The target is the putative ribosomal protein YlxQ, from Bacillota: MRPFDIPPLLGIARKAGKVIAGQEAVERAVLSKKVCLVIISEDASFNTKDKFISICKSRGINCIIYGTSDVLGKSIGKEARKIIGITDKNFSKEILRRLGATKTTEVGNIVES

The starting binder is a nanobody, numbered sequentially rather than by an antibody scheme: EVQLVESGGGLVQPGGSLTLSCAASGSISDFQAMAWYRQAPGKKRELVAGITSSGSTEYMDSVKGRFTISRDNAKNSVYLQMNSLRAEDTAVYYCAARPKYGPPGELSYWGQGTLVTVSS

Folding the sequences together gives this model.
């Protein structure tokens, strides 16, 4: 059983310089493989969700739907954000561990199969 | 495990109406989103309409004003009311659902599809 609160962990990651925010910036980071985890808000459009799920899958990058854009923005000290990216493998792994969404497809490896 | 079962497809004349229904069964009790997609022969599957657990909706442009998506959270069901049907709406319609938690992409559940044919 893990105690968890994802928003504070996102704040720590942001403070460590390990967060990219915004749809265009995160998209570029996914395509260049500069991001380890993409977090999509629940209130992102279906087409936006489909787009990011697709490009993350093709690049082997973990992608989750979590929170609202307001929660994500507040967590990183910004206005509402529908898409954020985590650039650090260890923060990404810990976020996924707390959500219970760990996949076994690779090590250190919280990679969607 | 989750099964999505579509119903309500069929043959209808241009200008007619159909209601598609999709019921989710199995052990999953919460979906973050439910949606209808369609695929016409030789074309890519495309989102028709989606609805979130909070009730937010999204429609493709060509169906706005003609189609209405709704959901019954107690029944884990989603409905698509299709009015003013046109020949270009002819397609297999698929129900899809996304669980509330867990990784996306592998979370989406899909039905087997129900055929809608709009022809005179």
């Amino acid at each position: 059983m893990r105690p968890f609160d994802i928003p504070p962990l996102l704040g720590i990651a942001r403070k460590a310089g390990k967060v990219i925010a915004g749809q265009e910036a995160v998209e570029r980071a996914v395509l260049s493989k500069k991001v380890c985890l993409v977090i999509i808000s629940e209130d992102a459009s279906f087409n936006t969700k489909d787009k990011f799920i697709s490009i993350c899958k093709s690049r082997g990058i973990n992608c989750i739907i979590y929170g609202t854009s307001d929660v994500l923005g507040k967590s990183i000290g910004k206005e509402a954000r529908k898409i954020i990216g985590i650039t650090d493998k260890n923060f990404s792994k810990e976020i996924l561990r707390r959500l219970g969404a760990t996949k076994t497809t690779e090590v250190g490896n919280i990679v969607e199969s | 495990e989750v099964q999505l079962v579509e119903s309500g497809g069929g043959l209808v004349q241009p200008g007619g109406s159909l209601t598609l229904s999709c019921a989710a069964s199995g052990s999953i009790s919460d979906f973050q989103a439910m949606a209808w997609y369609r695929q016409a022969p030789g074309k890519k599957r495309e989102l028709v309409a989606g609805i979130t657990s909070s009730g937010s909706t999204e429609y493709m442009d060509s169906v706005k004003g003609r189609f209405t998506i709704s959901r019954d959270n107690a029944k884990n069901s989603v409905y698509l009311q299709m009015n003013s049907l046109r020949a270009e709406d002819t397609a297999v319609y698929y129900c899809a659902a996304r669980p509330k938690y867990g990784p996306p992409g592998e979370l989406s559940y899909w039905g087997q599809g129900t055929l809608v044919t709009v022809s005179s």

The target site includes a helix bearing Phe46, Lys49, Asp50, Ile53 and Lys57, a strand running from Cys63 to Tyr66, and the loop residues Glu42 and Ser45. All structures and outcomes here are computed, and none has been tested experimentally. Each candidate is compared with the current lead, initially the starting nanobody, which has no reliable placement on the target.

Could changing Ala33 to Phe in CDR1 give the binder a tighter predicted hold?

Prediction: No, a looser hold. The change swaps a methyl group for a bulky aromatic side chain, but neither version docks convincingly, so contacts cannot explain the result.

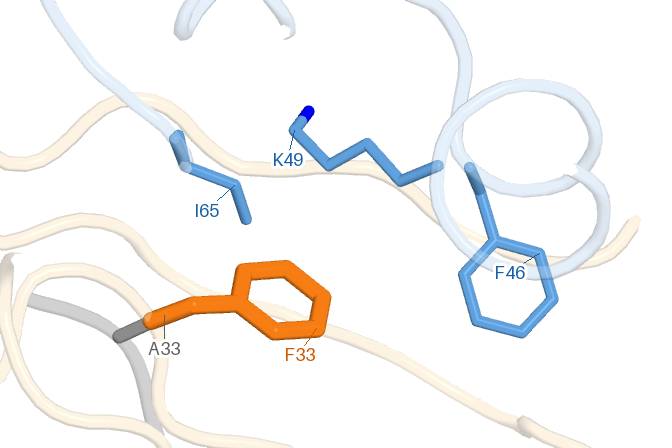
Ala33 to Phe near target Phe46, Lys49 and Ile65, with the old binder laid onto the new pose, the old side chain gray, the new one orange and target residues blue. Here and below, any dashes link polar atoms that lie close in one sampled model; the text follows the consensus of the predictions, so the two can differ.

Is the effect of Glu58 to Asn in CDR2 on computed affinity positive, negative, or null?

Prediction: Negative. The side chain becomes shorter and loses its charge. Placement remains uncertain, so we have no contacts to interpret.

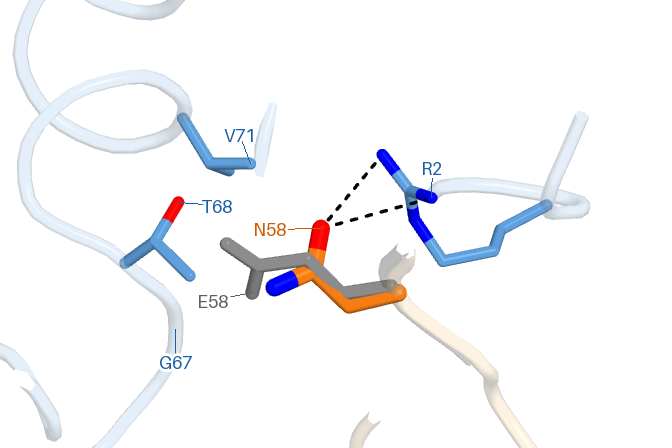
Glu58 to Asn near target Arg2, Thr68 and Val71, with the old binder laid onto the new pose.

Do you think Gln32 to Met in CDR1, with Gly102 to Leu in CDR3, leaves the modelled target more firmly bound?

Prediction: No, less firmly. Two new hydrophobic side chains produce no trustworthy pose, and their effects cannot be separated. The starting nanobody remains the current lead.

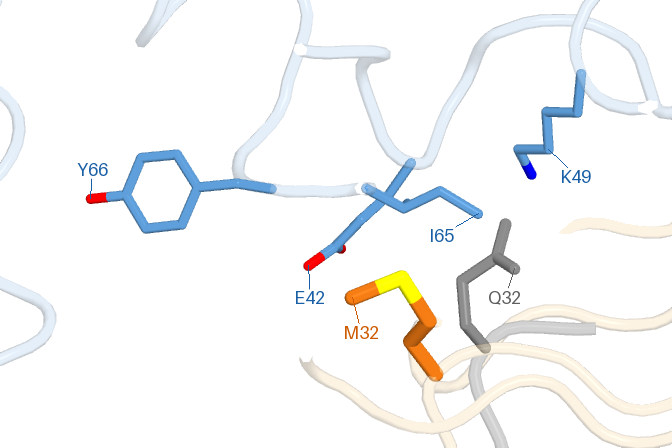
Gln32 to Met, with target Glu42, Lys49, Ile65 and Tyr66.

Would Ser108 to Thr in CDR3 be expected to disrupt binding?

Prediction: No, it enhances binding, and this candidate becomes the current lead. The binder now has a pose we can interpret, yet Thr108 makes no lasting contact with the target. Its branched side chain may steady the loop, but that is an inference.

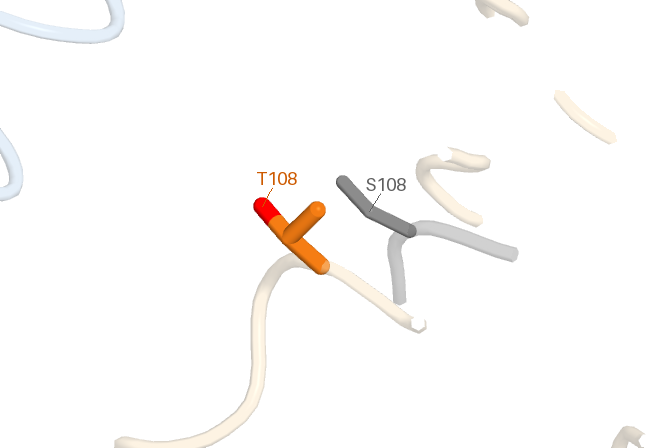
Ser108 to Thr, with no target residue close enough to draw.

Could Ser56 to Arg in CDR2, with Lys100 to Arg in CDR3, tighten the predicted hold?

Prediction: No, the hold stays similar, and neither change is kept. Lys100 only brushes target Glu42 and Ile65, whereas Arg100 forms a salt bridge with Glu42, and binder Tyr101 gains packing against target Tyr66. However, position 56, previously out of contact, now puts a positive charge near target Lys49. Attraction and repulsion may cancel.

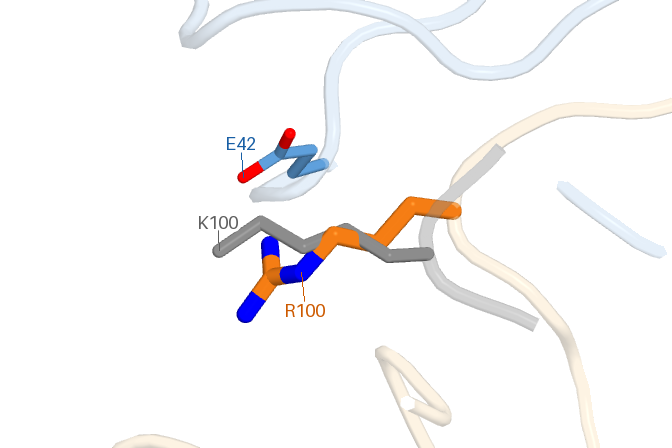
Lys100 to Arg, with target Glu42.

Is the effect of Gln32 to Phe, with Pro99 to Leu in CDR3, on computed affinity positive, negative, or null?

Prediction: Positive, and both changes join the current lead. Gln32 hydrogen-bonds to target Lys49 and the backbone of Glu42; Phe32 instead lies against both residues and Ile65. Binder Leu99 grazes Ile65, where proline has no stable contact. Nearby, binder Arg98 settles against Ile65, and Lys100 gains packing and a salt bridge with Glu42. The ring plausibly suits Ile65 and the carbon stems of the charged residues, though either change could be responsible.

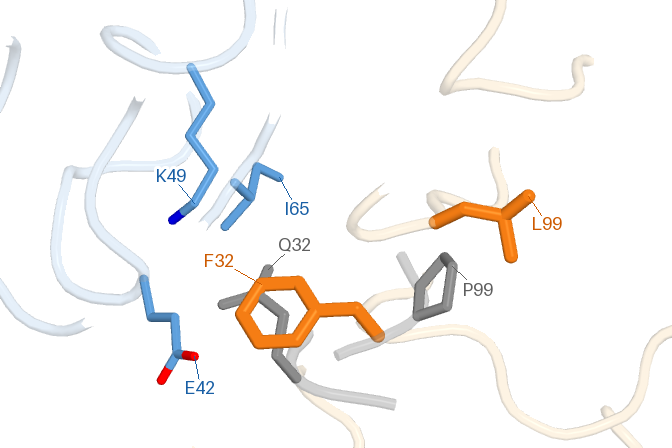
Gln32 to Phe and Pro99 to Leu, with target Glu42, Lys49 and Ile65.

What is your instinct: does Gly102 to Ile leave the modelled target bound more firmly than the current lead does?

Prediction: No, far less firmly. Neither residue keeps contact with the target, but the pose shifts. Binder Lys100 loses its packing against target Glu42 and Ile65, along with its backbone hydrogen bond to Ile65. Glycine may permit a loop shape that larger residues resist.

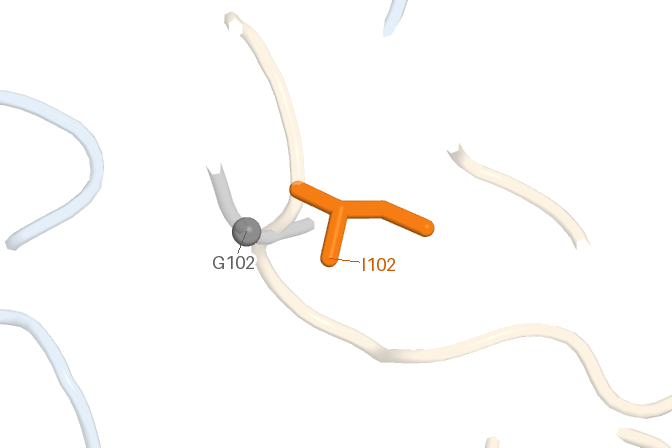
Gly102 to Ile, with no target residue near enough to show.

Would Gly50 to Gln in CDR2, with Gly102 to Met, disrupt predicted binding?

Prediction: Yes, severely. In the current lead, Gly50 lightly touches target Phe46 and Gly102 makes no regular contact; the candidate cannot be placed reliably. Glutamine might crowd Phe46, methionine might distort CDR3, or both.

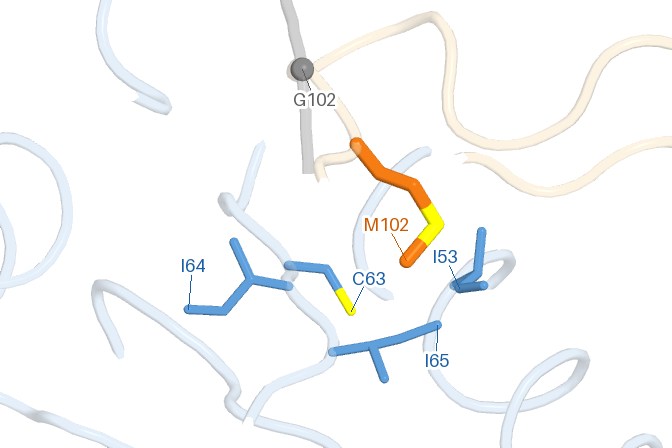
Gly102 to Met laid onto the earlier design's pose, with target Ile53, Cys63, Ile64 and Ile65.

Could Lys100 to Ile give a tighter modelled hold?

Prediction: No, a much looser one. The backbone hydrogen bond to target Ile65 survives, but the salt bridge to Glu42 and the packing against both disappear. The pose shifts, and a new salt bridge from binder Asp30 to target Lys103 does not compensate. Position 100 appears to need a long, positive side chain.

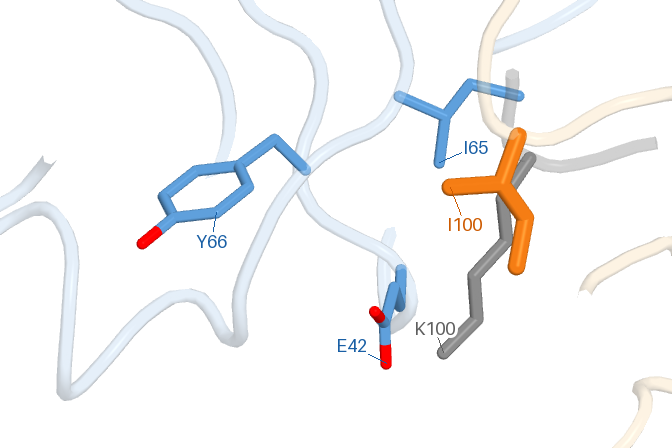
Lys100 to Ile, with target Glu42, Ile65 and Tyr66.

Is the effect of Gly50 to Tyr, with Glu58 to Asp, on expected affinity positive, negative, or null?

Prediction: Strongly negative. Glu58 rests against target Ser45 and Phe46 and hydrogen-bonds to the backbone of Phe46, a residue Gly50 also grazes. With both changed, no dependable pose remains. Aspartate keeps the charge but may fall short of that backbone, while tyrosine may take up space Phe46 needs.

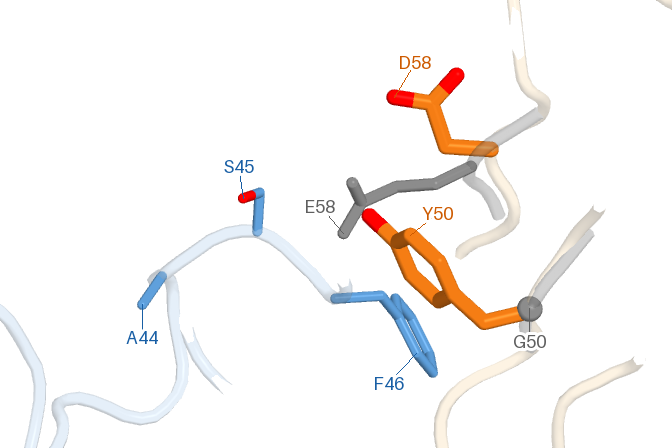
Glu58 to Asp and Gly50 to Tyr laid onto the earlier design's pose, with target Ala44, Ser45 and Phe46.

I would welcome your view: do Lys100 to Leu and Pro104 to Ser, both in CDR3, make predicted binding firmer?

Prediction: No, far less firm. Leu100 retains the backbone bond and packing with target Ile65 but gives up Glu42. Ser104 loses proline's faint contact with target Asn62. The missing salt bridge is again a suspect, although replacing proline could also loosen the loop.

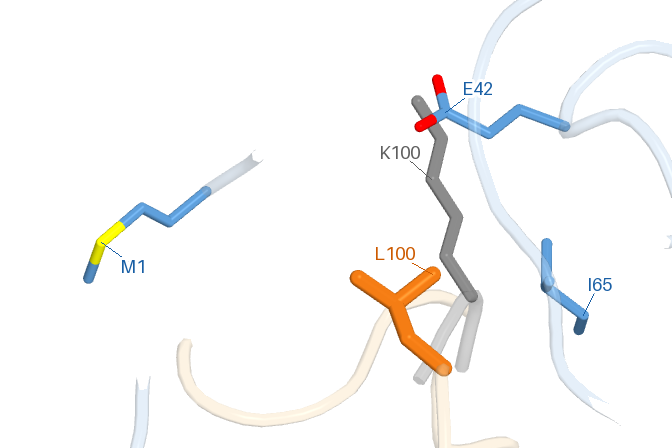
Lys100 to Leu, with target Met1, Glu42 and Ile65.

Would Thr52 to Ile in CDR2, with Lys100 to Asn, disrupt modelled binding?

Prediction: Yes, binding is disrupted. Position 52 sits against target Phe46 either way. Asn100, however, loses both the Glu42 salt bridge and the backbone bond to target Ile65, which it now only skims. The contacts point toward position 100, where polarity without charge seems insufficient.

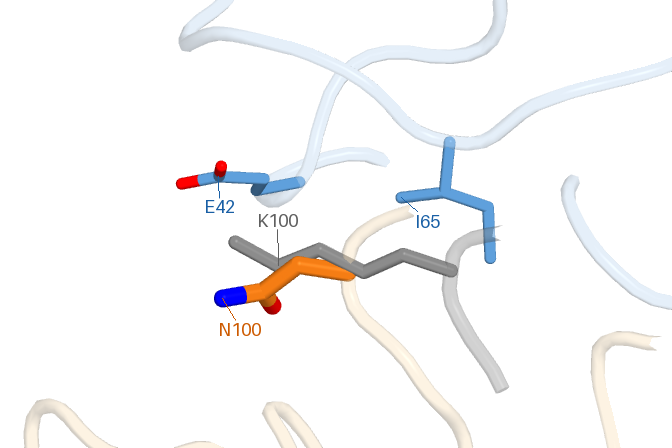
Lys100 to Asn, with target Glu42 and Ile65.

Could Glu106 to Gly in CDR3 tighten the computed hold?

Prediction: No, it loosens greatly. Glu106 has only a glancing contact with target Lys57, and glycine loses it. Binder Lys100 also stops packing against target Glu42 and Ile65, suggesting that the added flexibility unsettles other parts of the loop.

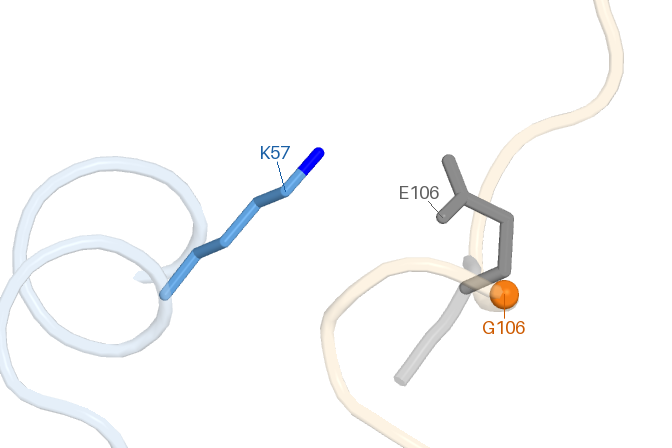
Glu106 to Gly, with target Lys57.

Is the effect of Lys100 to Arg alone on predicted affinity positive, negative, or null?

Prediction: Positive, and Arg100 enters the current lead. It preserves the salt bridge to target Glu42 and the backbone bond to Ile65, though not lysine's packing, while binder Pro104 closes against target Asn62. Arginine's broad charged group may pair better with glutamate. Its earlier appearance came with Arg56 and in a different background, either of which could have masked a benefit.

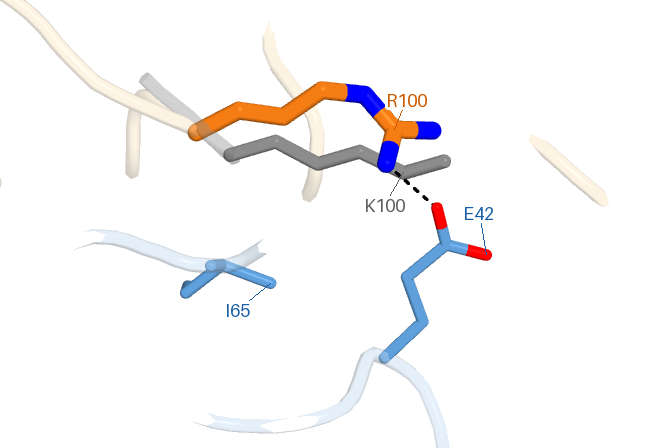
Lys100 to Arg, with target Glu42 and Ile65.

Do you suppose Phe31 to Leu in CDR1, with Ser53 to Asn in CDR2, leaves the modelled target more firmly bound?

Prediction: Yes, more firmly, and both changes are carried forward. Neither position has a persistent target contact before or after, but binder Tyr101 gains packing against target Ala101. The benefit looks indirect, and we cannot assign it to either change.

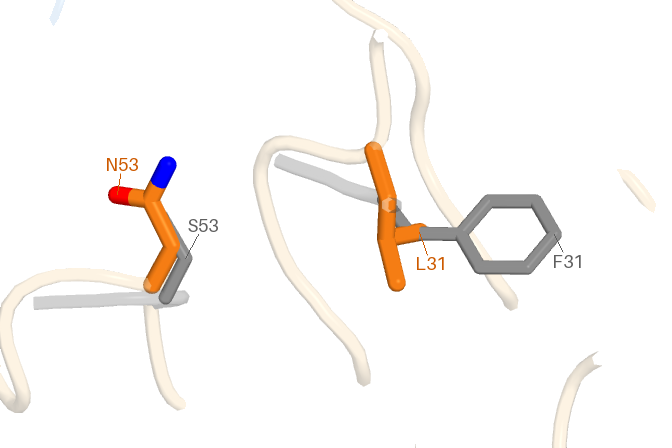
Phe31 to Leu and Ser53 to Asn, with no target residue within drawing distance.

Would Glu58 to Leu be expected to disrupt binding?

Prediction: Yes, badly. The binder loses its well-defined placement. Leucine offers hydrophobic bulk to target Ser45 and Phe46, but its side chain cannot reproduce glutamate's hydrogen bond to the Phe46 backbone. Together with the asparagine and aspartate candidates, this suggests that both reach and hydrogen bonding matter.

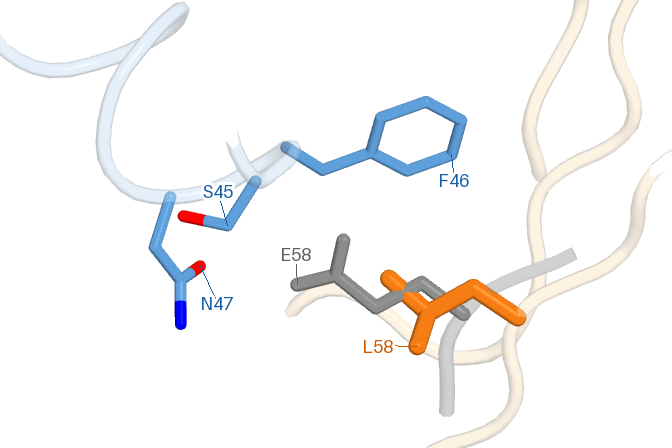
Glu58 to Leu, with target Ser45, Phe46 and Asn47.

Could Arg100 to Leu, with Leu107 to Ala in CDR3, give a tighter predicted hold?

Prediction: No, a far looser hold, with no credible pose. Leucine cannot replace arginine's salt bridge to target Glu42, and alanine is probably too small to cover target Ile53 and Cys63 as Leu107 does. Both losses may contribute.

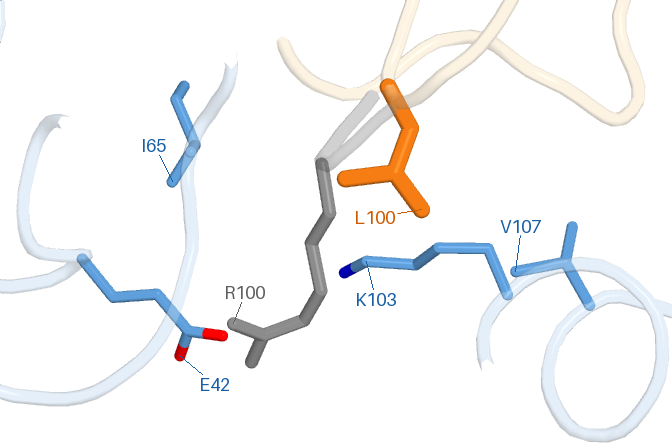
Arg100 to Leu, with target Glu42, Ile65, Lys103 and Val107.

Is the effect of Phe32 to Trp, with Tyr101 to Leu in CDR3, on computed affinity positive, negative, or null?

Prediction: Strongly negative. Trp32 still meets target Lys49 and Ile65 but loses Glu42. Binder Tyr101 spans target Ile64, Leu99 and Ala101, whereas leucine reaches only Leu99. Binder Arg98 also comes away from target Ile53 and Ile65. The existing rings seem to fit these surfaces better, though neither change is tested alone.

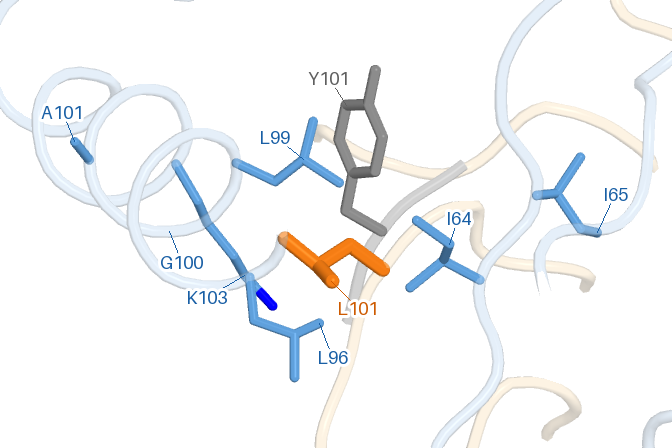
Tyr101 to Leu, with target residues including Ile64, Leu99 and Ala101.

The best design overall combines Phe31 to Leu, Gln32 to Phe, Ser53 to Asn, Pro99 to Leu, Lys100 to Arg and Ser108 to Thr. It has a confidently modelled interface and is predicted to bind far better than the start.

Its sequence is: EVQLVESGGGLVQPGGSLTLSCAASGSISDLFAMAWYRQAPGKKRELVAGITNSGSTEYMDSVKGRFTISRDNAKNSVYLQMNSLRAEDTAVYYCAARLRYGPPGELTYWGQGTLVTVSS

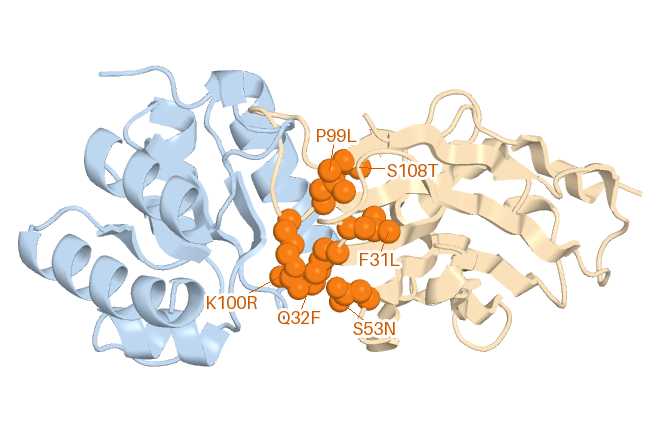
The whole final complex, with the target pale blue, the binder pale orange and side chains that differ from the start as orange spheres.

So what does this target want from a binder? At target Glu42, the predictions favor a long, positive side chain from binder position 100, preferably arginine, with its backbone bonded to target Ile65. Around the strand, they favor a design with broad hydrophobic coverage: binder Phe32 against target Ile65, Tyr101 across target Ile64, Leu99 and Ala101, and Leu107 against target Ile53 and Cys63.

On the helix, the favored design surrounds target Phe46 with binder Ala33, Ala35, Leu47 and Thr52, while Glu58 hydrogen-bonds to its backbone. Target Asp50 takes a salt bridge from binder Arg98 and a hydrogen bond from framework Tyr37, although no candidate varies those two.

The predictions argue against neutral residues at binder position 100, replacing Glu58, and putting glycine at 106. They also discourage bulk at Gly102 and, on the weaker evidence of paired changes, at Gly50. Residues with little or no target contact deserve care too, since they may hold the contacting loops in shape.